# A minibinder against glucose 1-dehydrogenase

The target was a glucose 1-dehydrogenase from Actinomycetes. Its site was built from loops and neighboring helices, with aromatic and aliphatic side chains set among charged ones.

Target sequence: MAEFEGKTVLITGGGSGIGLATARVLVGSGASVVLAGRRADRVDAAAKELDPAGERVLAVAADVSRTEDVEELTAAIRNRFGRLDGAFVNAGIAFSALSSDVREDDFDRVFGVNVKGAFFTVQQAVSLFDDGGSIVLNGTCLTHRGMGFASVYAATKAAATNLARSLASELAPRGIRVNSVSPGFIRTDMLDEIAPTEQAKAGIRAMVPLDRLGRPEEVAAAVAFLLSPAAAYITGQDLGVDGGLTSSIPMAAPAGP

The binder was a helical miniprotein of 85 residues.

Starting sequence: GEKERIVEKLRNLIRAAARAKGKSQEEVDALVAEIDAQVELSAELDDEDYRDFFGSGEGFAATHILIPNPTLENVRNFFRALRDF

This is the structural model for those sequences.
């Protein structure tokens, strides 16, 4: 409960999924949290769920691809909390298309959120950091293992992962650590609504050595660890949270002893 | 618009995945027809809603689940998630 007491953490993309799961862990550990997201209704509902009294969670509607929105977000954080101790730069958009079908406006939109938005979010958030602190960017397993129809999306996430390394170097003199997480295939809150057939589930699990989808809470735990003092000697790293998807070959059963 | 463009991309991905899985032309046609039926049931969703869903982690997960193993049930569940988003 007290691990993040007195700390303020920004979470972009905080209205659902991994972002919301991370917010839940941090608030439960004593943090004040700023939830940013494009849909005001989503971030407002999330903030009310996490903190009905409104004392520790601030919701801000922001489109991170718009630099004026990021500047307004920064101002809101400064007004409410004065400073930041951490950030989870999680806002991003997924995009699926065969490469031959990619249109320029889709390309520009995905880069505008996933690369431009991530960069300027960090730039602005750092203006609220004192010495010390931790930043986590959200990558993808697809940076390490190619999948058809994901070329543009994966490229933007590779850029984000690389930003973490460069920024880790630049910010280290200030004691600020910068890392990324690369989630695998993650089960969402709406999975029961879109639950695949056993055939579809088997296809996905056959690629994953742990033989299941991950949960948002499992990624959230990794993010919280990287944001915490327990990760004090970890910077410039990408932590895969993917059940072995990118690094290990699944086996049906071991050959006996 | 954006809605129609996304729906056409989804049709093409399902055709490609279903053919790669060896489904008959009749099965491919049925899967594509189900997309049209589900889009009709979600007719109140606009371009912004489609863009927001496909720009989310939930939309990405649903697309990954659907595309590798397309079935009538997975197509229906995909659009149910879209409507509930």
């Amino acid at each position: 409960m007290a691990e993040f007491e007195g700390k303020t953490v920004l979470i972009t993309g905080g209205g659902s999924g991994i972002g919301l799961a991370t917010a839940r862990v941090l608030v439960g550990s004593g943090a004040s949290v700023v939830l940013a997201g494009r849909r005001a209704d989503r971030v407002d509902a999330a903030a009310k769920e996490l903190d009905p009294a409104g004392e520790r969670v601030l919701a801000v509607a922001a489109d991170v691809s718009r630099t004026e929105d990021v500047e307004e977000l920064t101002a809101a954080i400064r007004n409410r909390f004065g400073r930041l101790d951490g950030a989870f730069v999680n806002a991003g958009i997924a995009f699926s298309a065969l490469s031959s079908d990619v249109r320029e406006d889709d390309f520009d939109r995905v880069f505008g959120v996933n690369v431009k938005g991530a960069f300027f979010t960090v730039q602005q958030a750092v203006s609220l950091f004192d010495d010390g602190g931790s930043i986590v960017l959200n990558g993808t397993c697809l940076t390490h293992r190619g999948m058809g129809f994901a070329s543009v999306y994966a490229a933007t996430k590779a850029a984000a992962t690389n930003l973490a390394r460069s920024l880790a170097s630049e910010l280290a003199p200030r004691g600020i650590r910068v890392n990324s997480v690369s989630p695998g295939f993650i089960r969402t809150d709406m999975l029961d609504e879109i639950a695949p057939t056993e055939q579809a589930k088997a296809g996905i699990r056959a690629m994953v050595p742990l033989d299941r989808l991950g949960r948002p809470e499992e990624v959230a735990a990794a993010v919280a660890f990287l944001l915490s003092p327990a990760a004090a000697y970890i910077t410039g790293q990408d932590l895969g949270v993917d059940g072995g998807l990118t690094s290990s070959i699944p086996m049906a059963a071991p050959a006996g002893p | 618009g954006e809605k129609e463009r996304i729906v056409e991309k989804l049709r093409n991905l399902i055709r490609a995945a279903a053919r790669a899985k060896g489904k008959s032309q009749e099965e491919v046609d049925a899967l594509v027809a189900e997309i049209d039926a589900q889009v009709e049931l979600s007719a109140e969703l606009d371009d912004e809603d489609y863009r927001d869903f496909f720009g989310s982690g939930e939309g990405f997960a649903a697309t990954h689940i659907l595309i590798p193993n397309p079935t009538l049930e997975n197509v229906r569940n995909f659009f149910r998630a879209l409507r509930d988003f």

All structures and outcomes here were computed, so statements about binding reflect the predicted quality of the interface and rest on no experiment. A script chose the substitutions, and each candidate was built on and compared with the incumbent, the best design up to that point.

## Binder helices 3 to 5

The starting design could not be placed reliably on the target, so its residues had no assignable contacts. The first candidate combined F54Y in helix 3, A62M in helix 4 and N77L in helix 5. Its predicted grip on the target loosened. Its placement was also uncertain, so the loss could not be traced to the added hydroxyl or to either new hydrophobic side chain.

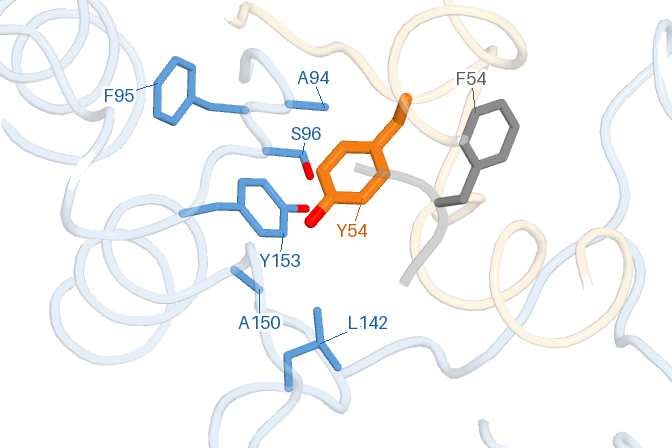
Binder F54Y near target A94, F95, L142 and Y153, with the old binder overlaid on the new pose, the old side chain gray, the new one orange and the target residues blue. Here and below, any dashes link polar atoms that lie close in one sampled model; the text counts only contacts that most of the models share.

The next candidate put S56H in a binder loop, and F60M and H64M in helix 4, where two rings gave way to flexible thioethers. The computed effect on binding was roughly null. No dependable binding mode emerged, and the starting design remained the incumbent.

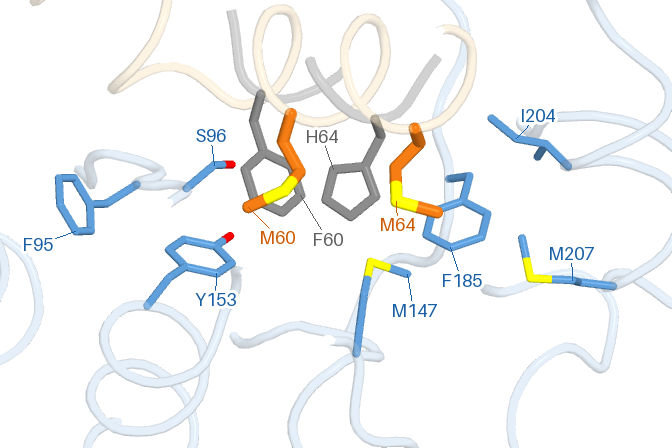
Binder F60M and H64M with target F95, S96, M147, Y153 and F185.

D49E and R51N, in helix 3, came with F78D in helix 5, lengthening one acid, removing a positive charge and turning an aromatic residue into another acid. The set was expected to lower affinity for the target. An aspartate in place of phenylalanine can destabilize a helical fold, but with no trustworthy complex and three simultaneous substitutions, that was only a conjecture.

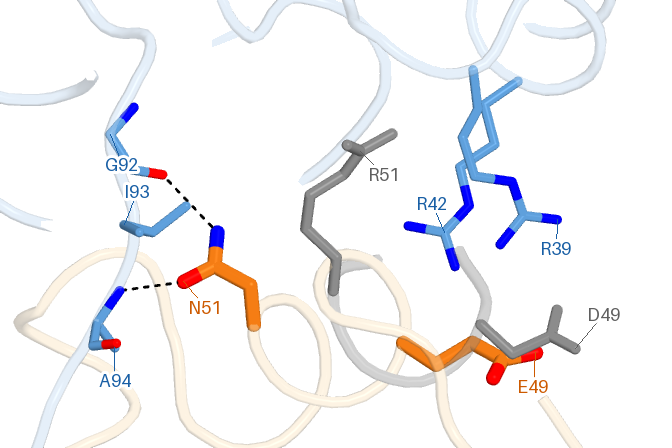
Binder R51N and D49E near target R39, R42 and I93, with the old binder overlaid on the new pose.

G55Q, made alone, gave a side chain to a glycine in helix 3. By the model's reckoning, this candidate was a weaker binder than the incumbent. Its position on the target was unresolved too. Glycine permits close approaches and backbone angles that glutamine does not, and either might have mattered.

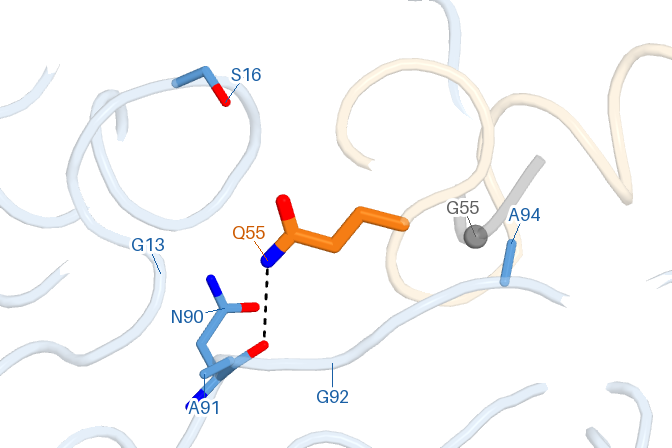
Binder G55Q near target N90, A91, G92 and A94, with the old binder overlaid on the new pose.

## Along binder helices 4 and 5

I65K exchanged a hydrophobic residue in helix 4 for a charged one, while E73D shortened an acid in helix 5. The binder's modelled hold on the target was probably weaker. There were no reliable contacts to explain this, and the pair was not kept.

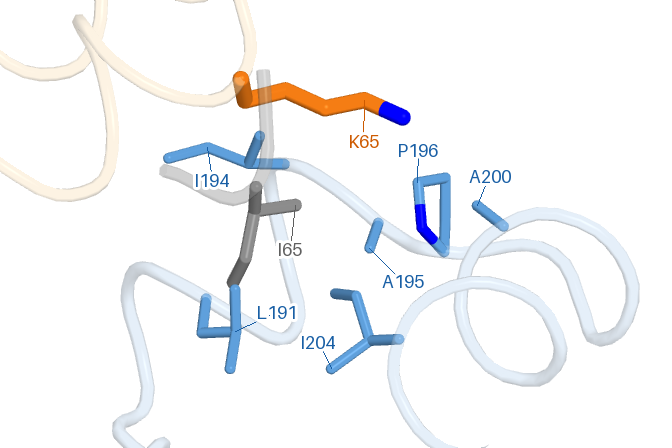
Binder I65K with target L191, I194, A195 and I204.

N77E replaced a neutral amide in helix 5 with a longer, negatively charged side chain. It left the predicted hold looser than the incumbent's. The cost belonged to this one substitution, although the complex was too uncertain to show why.

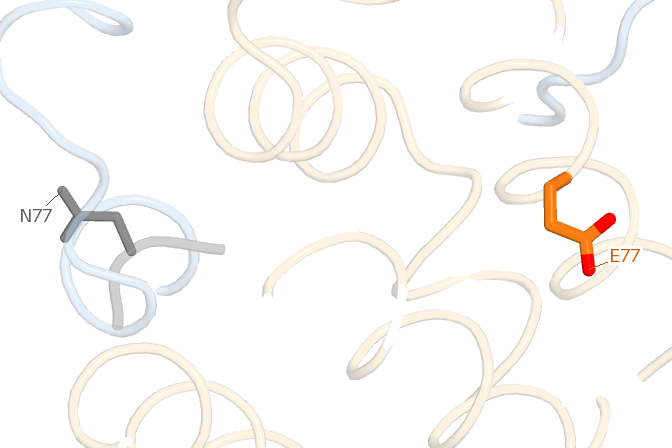
Binder N77E, with the old binder overlaid on the new pose and no target residue near enough to draw.

F60W and H64Y enlarged two rings in helix 4, and N74H added a ring to helix 5. The computed grip on the target slackened. The added bulk brought no well-defined binding mode, and the starting design stayed in place.

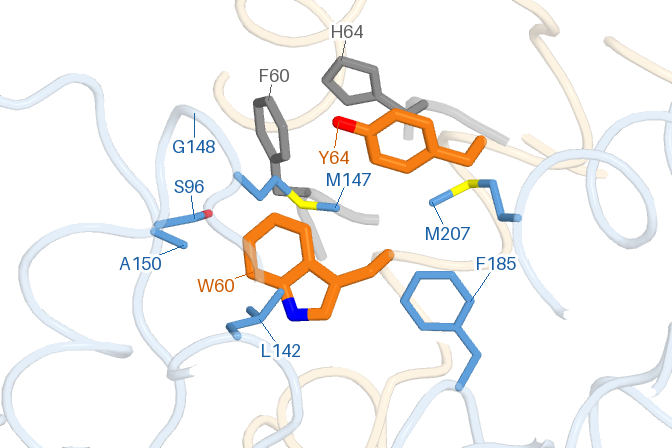
Binder F60W and H64Y near target S96, L142, M147 and F185, with the old binder overlaid on the new pose.

A81L extended a methyl group in helix 5 into a branched hydrocarbon. Its predicted effect on binding was strongly favorable, and this candidate became the incumbent. The binder now took up a well-defined position, with its L81 resting against target M190, L191 and I194. Leucine presumably reached far enough into this hydrophobic patch to anchor an interface that had been poorly determined.

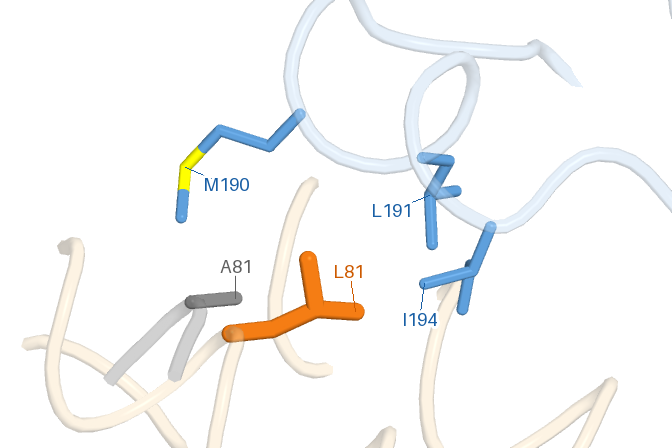
Binder A81L with target M190, L191 and I194.

The following candidate paired F54V with L81V. Binder F54, in helix 3, had only grazed target A94, whereas L81 had occupied the patch just described. The pair was expected to lower affinity sharply, and it was dropped. The binder could no longer be placed with confidence. Valine is shorter than leucine and less suited to a helix, which may have undone the anchor, but losing the F54 ring could also have disturbed the binder's own packing.

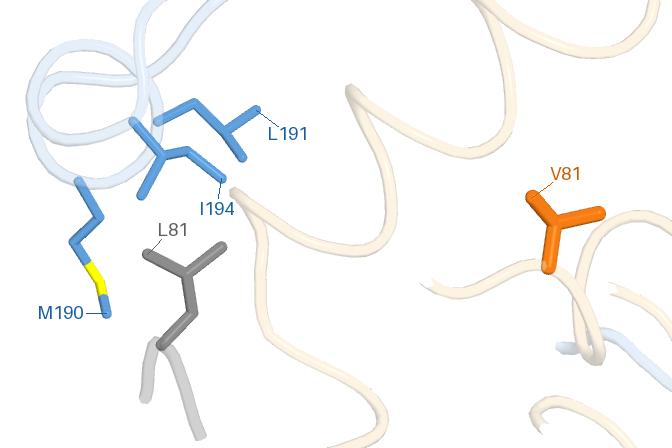
Binder L81V with target M190, L191 and I194, the variant overlaid on the earlier design's pose.

## Binder helices 1 and 4 and the target's loops

K9R in helix 1 came with P68A in helix 4. Binder K9 had lain against target D101 and formed a salt bridge with D106, while P68 had made no consistent contact. The model judged this candidate a stronger binder than the incumbent, and both substitutions were carried forward.

R9 kept the bridge to target D106 and leaned on F95, though it also sat near the like charge of target R109. A68 just brushed target G203 and I204. Elsewhere, binder N12 met target L98, binder A16 moved from L98 to F149, and binder H64 gave up target F185 while gaining a hydrogen bond to S96. Binder T63 lost its contact with F149. Arginine may have suited the mixed aromatic and acidic surface, and removing proline may have relaxed helix 4, but the two contributions could not be separated.

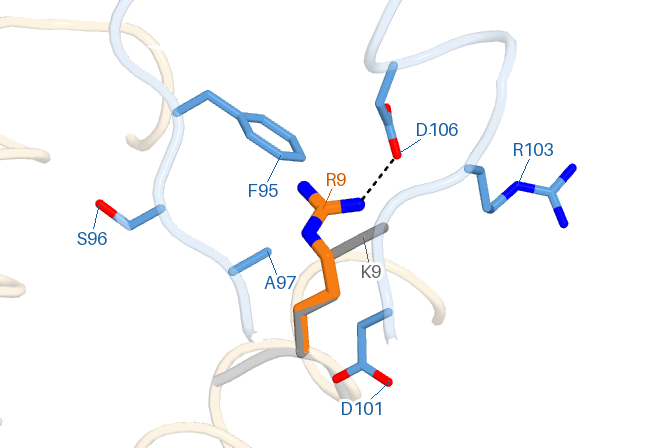
Binder K9R with target F95, D101, R103 and D106.

A61L enlarged a helix 4 residue that had made only glancing contact with target L191. The binder's predicted hold was essentially unchanged, and the incumbent stood. L61 settled against target F185, R187 and L191. Binder E58 gained a hydrogen bond to the L191 backbone, and binder N74 and D84 reached target A200 and M190, respectively. However, binder N77 lost both its packing against target I194 and its hydrogen bond to that residue's backbone. The gains and losses plausibly offset one another.

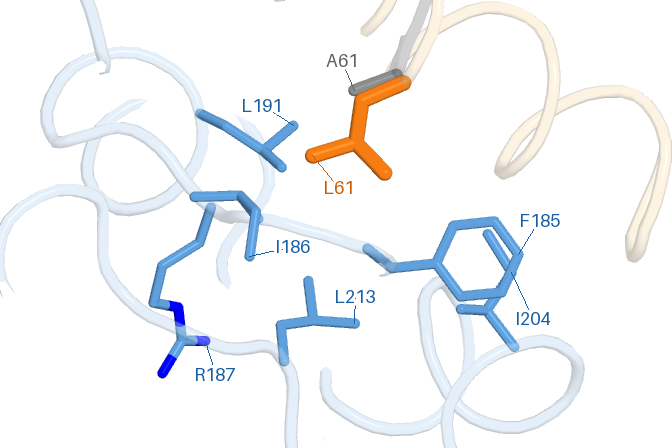
Binder A61L with target F185, R187, L191 and L213.

R9K, F60S and A68M were then made together. Binder R9 had engaged target F95 and D106, F60 had nestled among target A94, L142, A150 and Y153, and A68 had skimmed target G203 and I204. The combination left the modelled hold far looser than the incumbent's.

K9 retained the salt bridge, and M68 spread over target M147, G203, I204 and M207, but S60 scarcely reached A94. Binder N12 lost target L98, and the hydrogen bonds from binder H64 and N77 disappeared. Emptying the hydrophobic pocket around F60 seemed the likeliest cause, although that substitution was not tested alone.

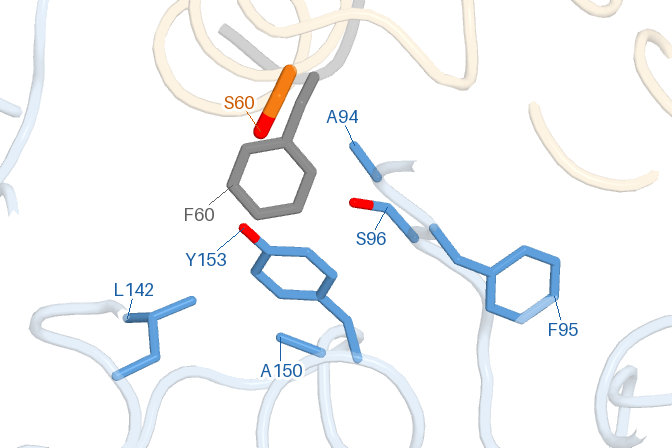
Binder F60S with target A94, L142, A150 and Y153.

A16L, F60Y and L81D altered three helices at once. Binder A16 had rested on target F149, F60 in its pocket, and L81 on target M190 and I194. The predicted grip loosened greatly. L16 made only slight contact with target L98, Y60 kept A94 and Y153 but lost L142 and A150, and D81 hardly engaged its patch. Binder N12 again lost L98, and N77 its hydrogen bond. A carboxylate facing hydrophobic side chains was probably costly, though the tyrosine hydroxyl or the bulk at position 16 could have contributed.

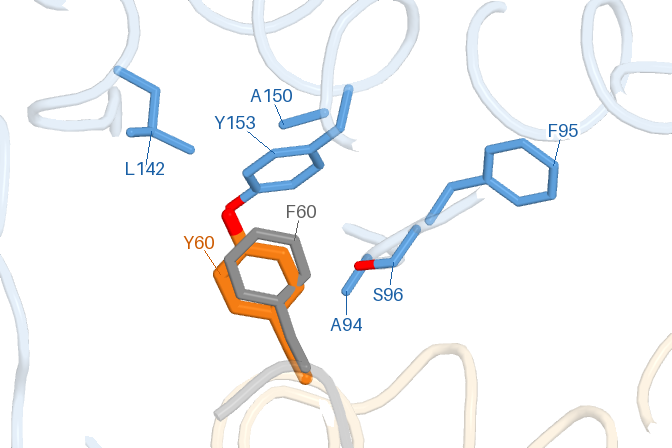
Binder F60Y with target A94, L142, A150 and Y153.

R9T changed only the arginine that had lain against target F95 and paired with D106. Its computed effect on binding was unfavorable. T9 contacted target A97 instead, the salt bridge was gone, and binder N12 came away from L98. Since lysine and arginine had both bridged to D106, the position appeared to benefit from a long, positively charged side chain, even with target R109 nearby.

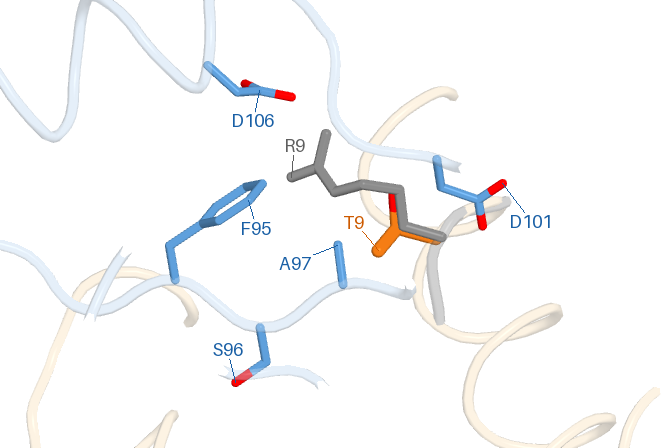
Binder R9T with target F95, A97, D101 and D106.

Another candidate combined A61L and I67L in helix 4 with L81A in helix 5. In the incumbent, A61 had brushed target L191, I67 had lain on target F149, and L81 had covered target M190 and I194. The set was expected to raise affinity, and all three substitutions were kept.

L61 now lay against target R187, T188 and L213, L67 stayed on F149, and A81 retained M190. Binder A62 picked up target I194, and binder I65 moved from L191 to I194 and A195. Binder F60 lost target A150, and N77 lost its hydrogen bond to the I194 backbone. Helix 4 seemed to have taken over the coverage of I194, which could explain why leucine at 81 had become dispensable. A61L alone had been neutral, so the gain depended on one or both of its companions, perhaps acting together with it.

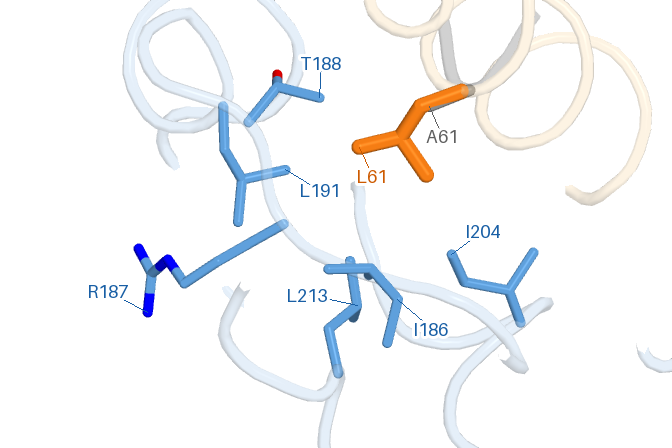
Binder A61L with target R187, T188, L191 and L213.

## The interface as a whole

That last candidate was the best design overall, with a confidently modelled interface and far better predicted binding than the start. It differed from the start by K9R, A61L, I67L and P68A, position 81 having returned to alanine.

Final sequence: GEKERIVERLRNLIRAAARAKGKSQEEVDALVAEIDAQVELSAELDDEDYRDFFGSGEGFLATHILLANPTLENVRNFFRALRDF

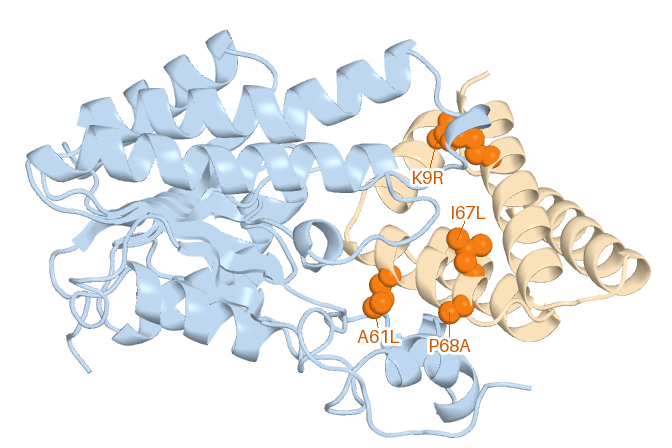
The whole final complex, with the target pale blue, the binder pale orange and the side chains that differ from the start as orange spheres.

The predictions favored a binder whose helix 4 carried a broad hydrophobic face. Phenylalanine at 60 sat among target A94, L142 and Y153, leucine at 61 reached target L213, alanine at 62 and isoleucine at 65 covered target I194, and leucine at 67 shared target F149 with binder L13 and A16. Position 68 held a small, helix-compatible alanine. Most of these preferences rested on grouped substitutions or on the final model alone.

Around that face, the predictions favored a long cation at binder position 9 to pair with target D106, and glycine at 55, whose backbone hydrogen-bonded to that of target A94. Polar side chains completed the final interface: binder D52 formed salt bridges with target R38 and R39, and binder N12, E58 and H64 hydrogen-bonded to target D101, T188 and S96, respectively. The target's patch around M190 and I194 appeared to want nonpolar cover, whether from leucine at 81 or from alanine there supported by helix 4.

The clearest substitutions to avoid were R9T, G55Q and N77E, each predicted to be unfavorable alone in the design where it was tried. Serine, tyrosine or tryptophan at 60, and valine or aspartate at 81, occurred only in combinations with weaker predicted binding, so they were suspect without being individually to blame.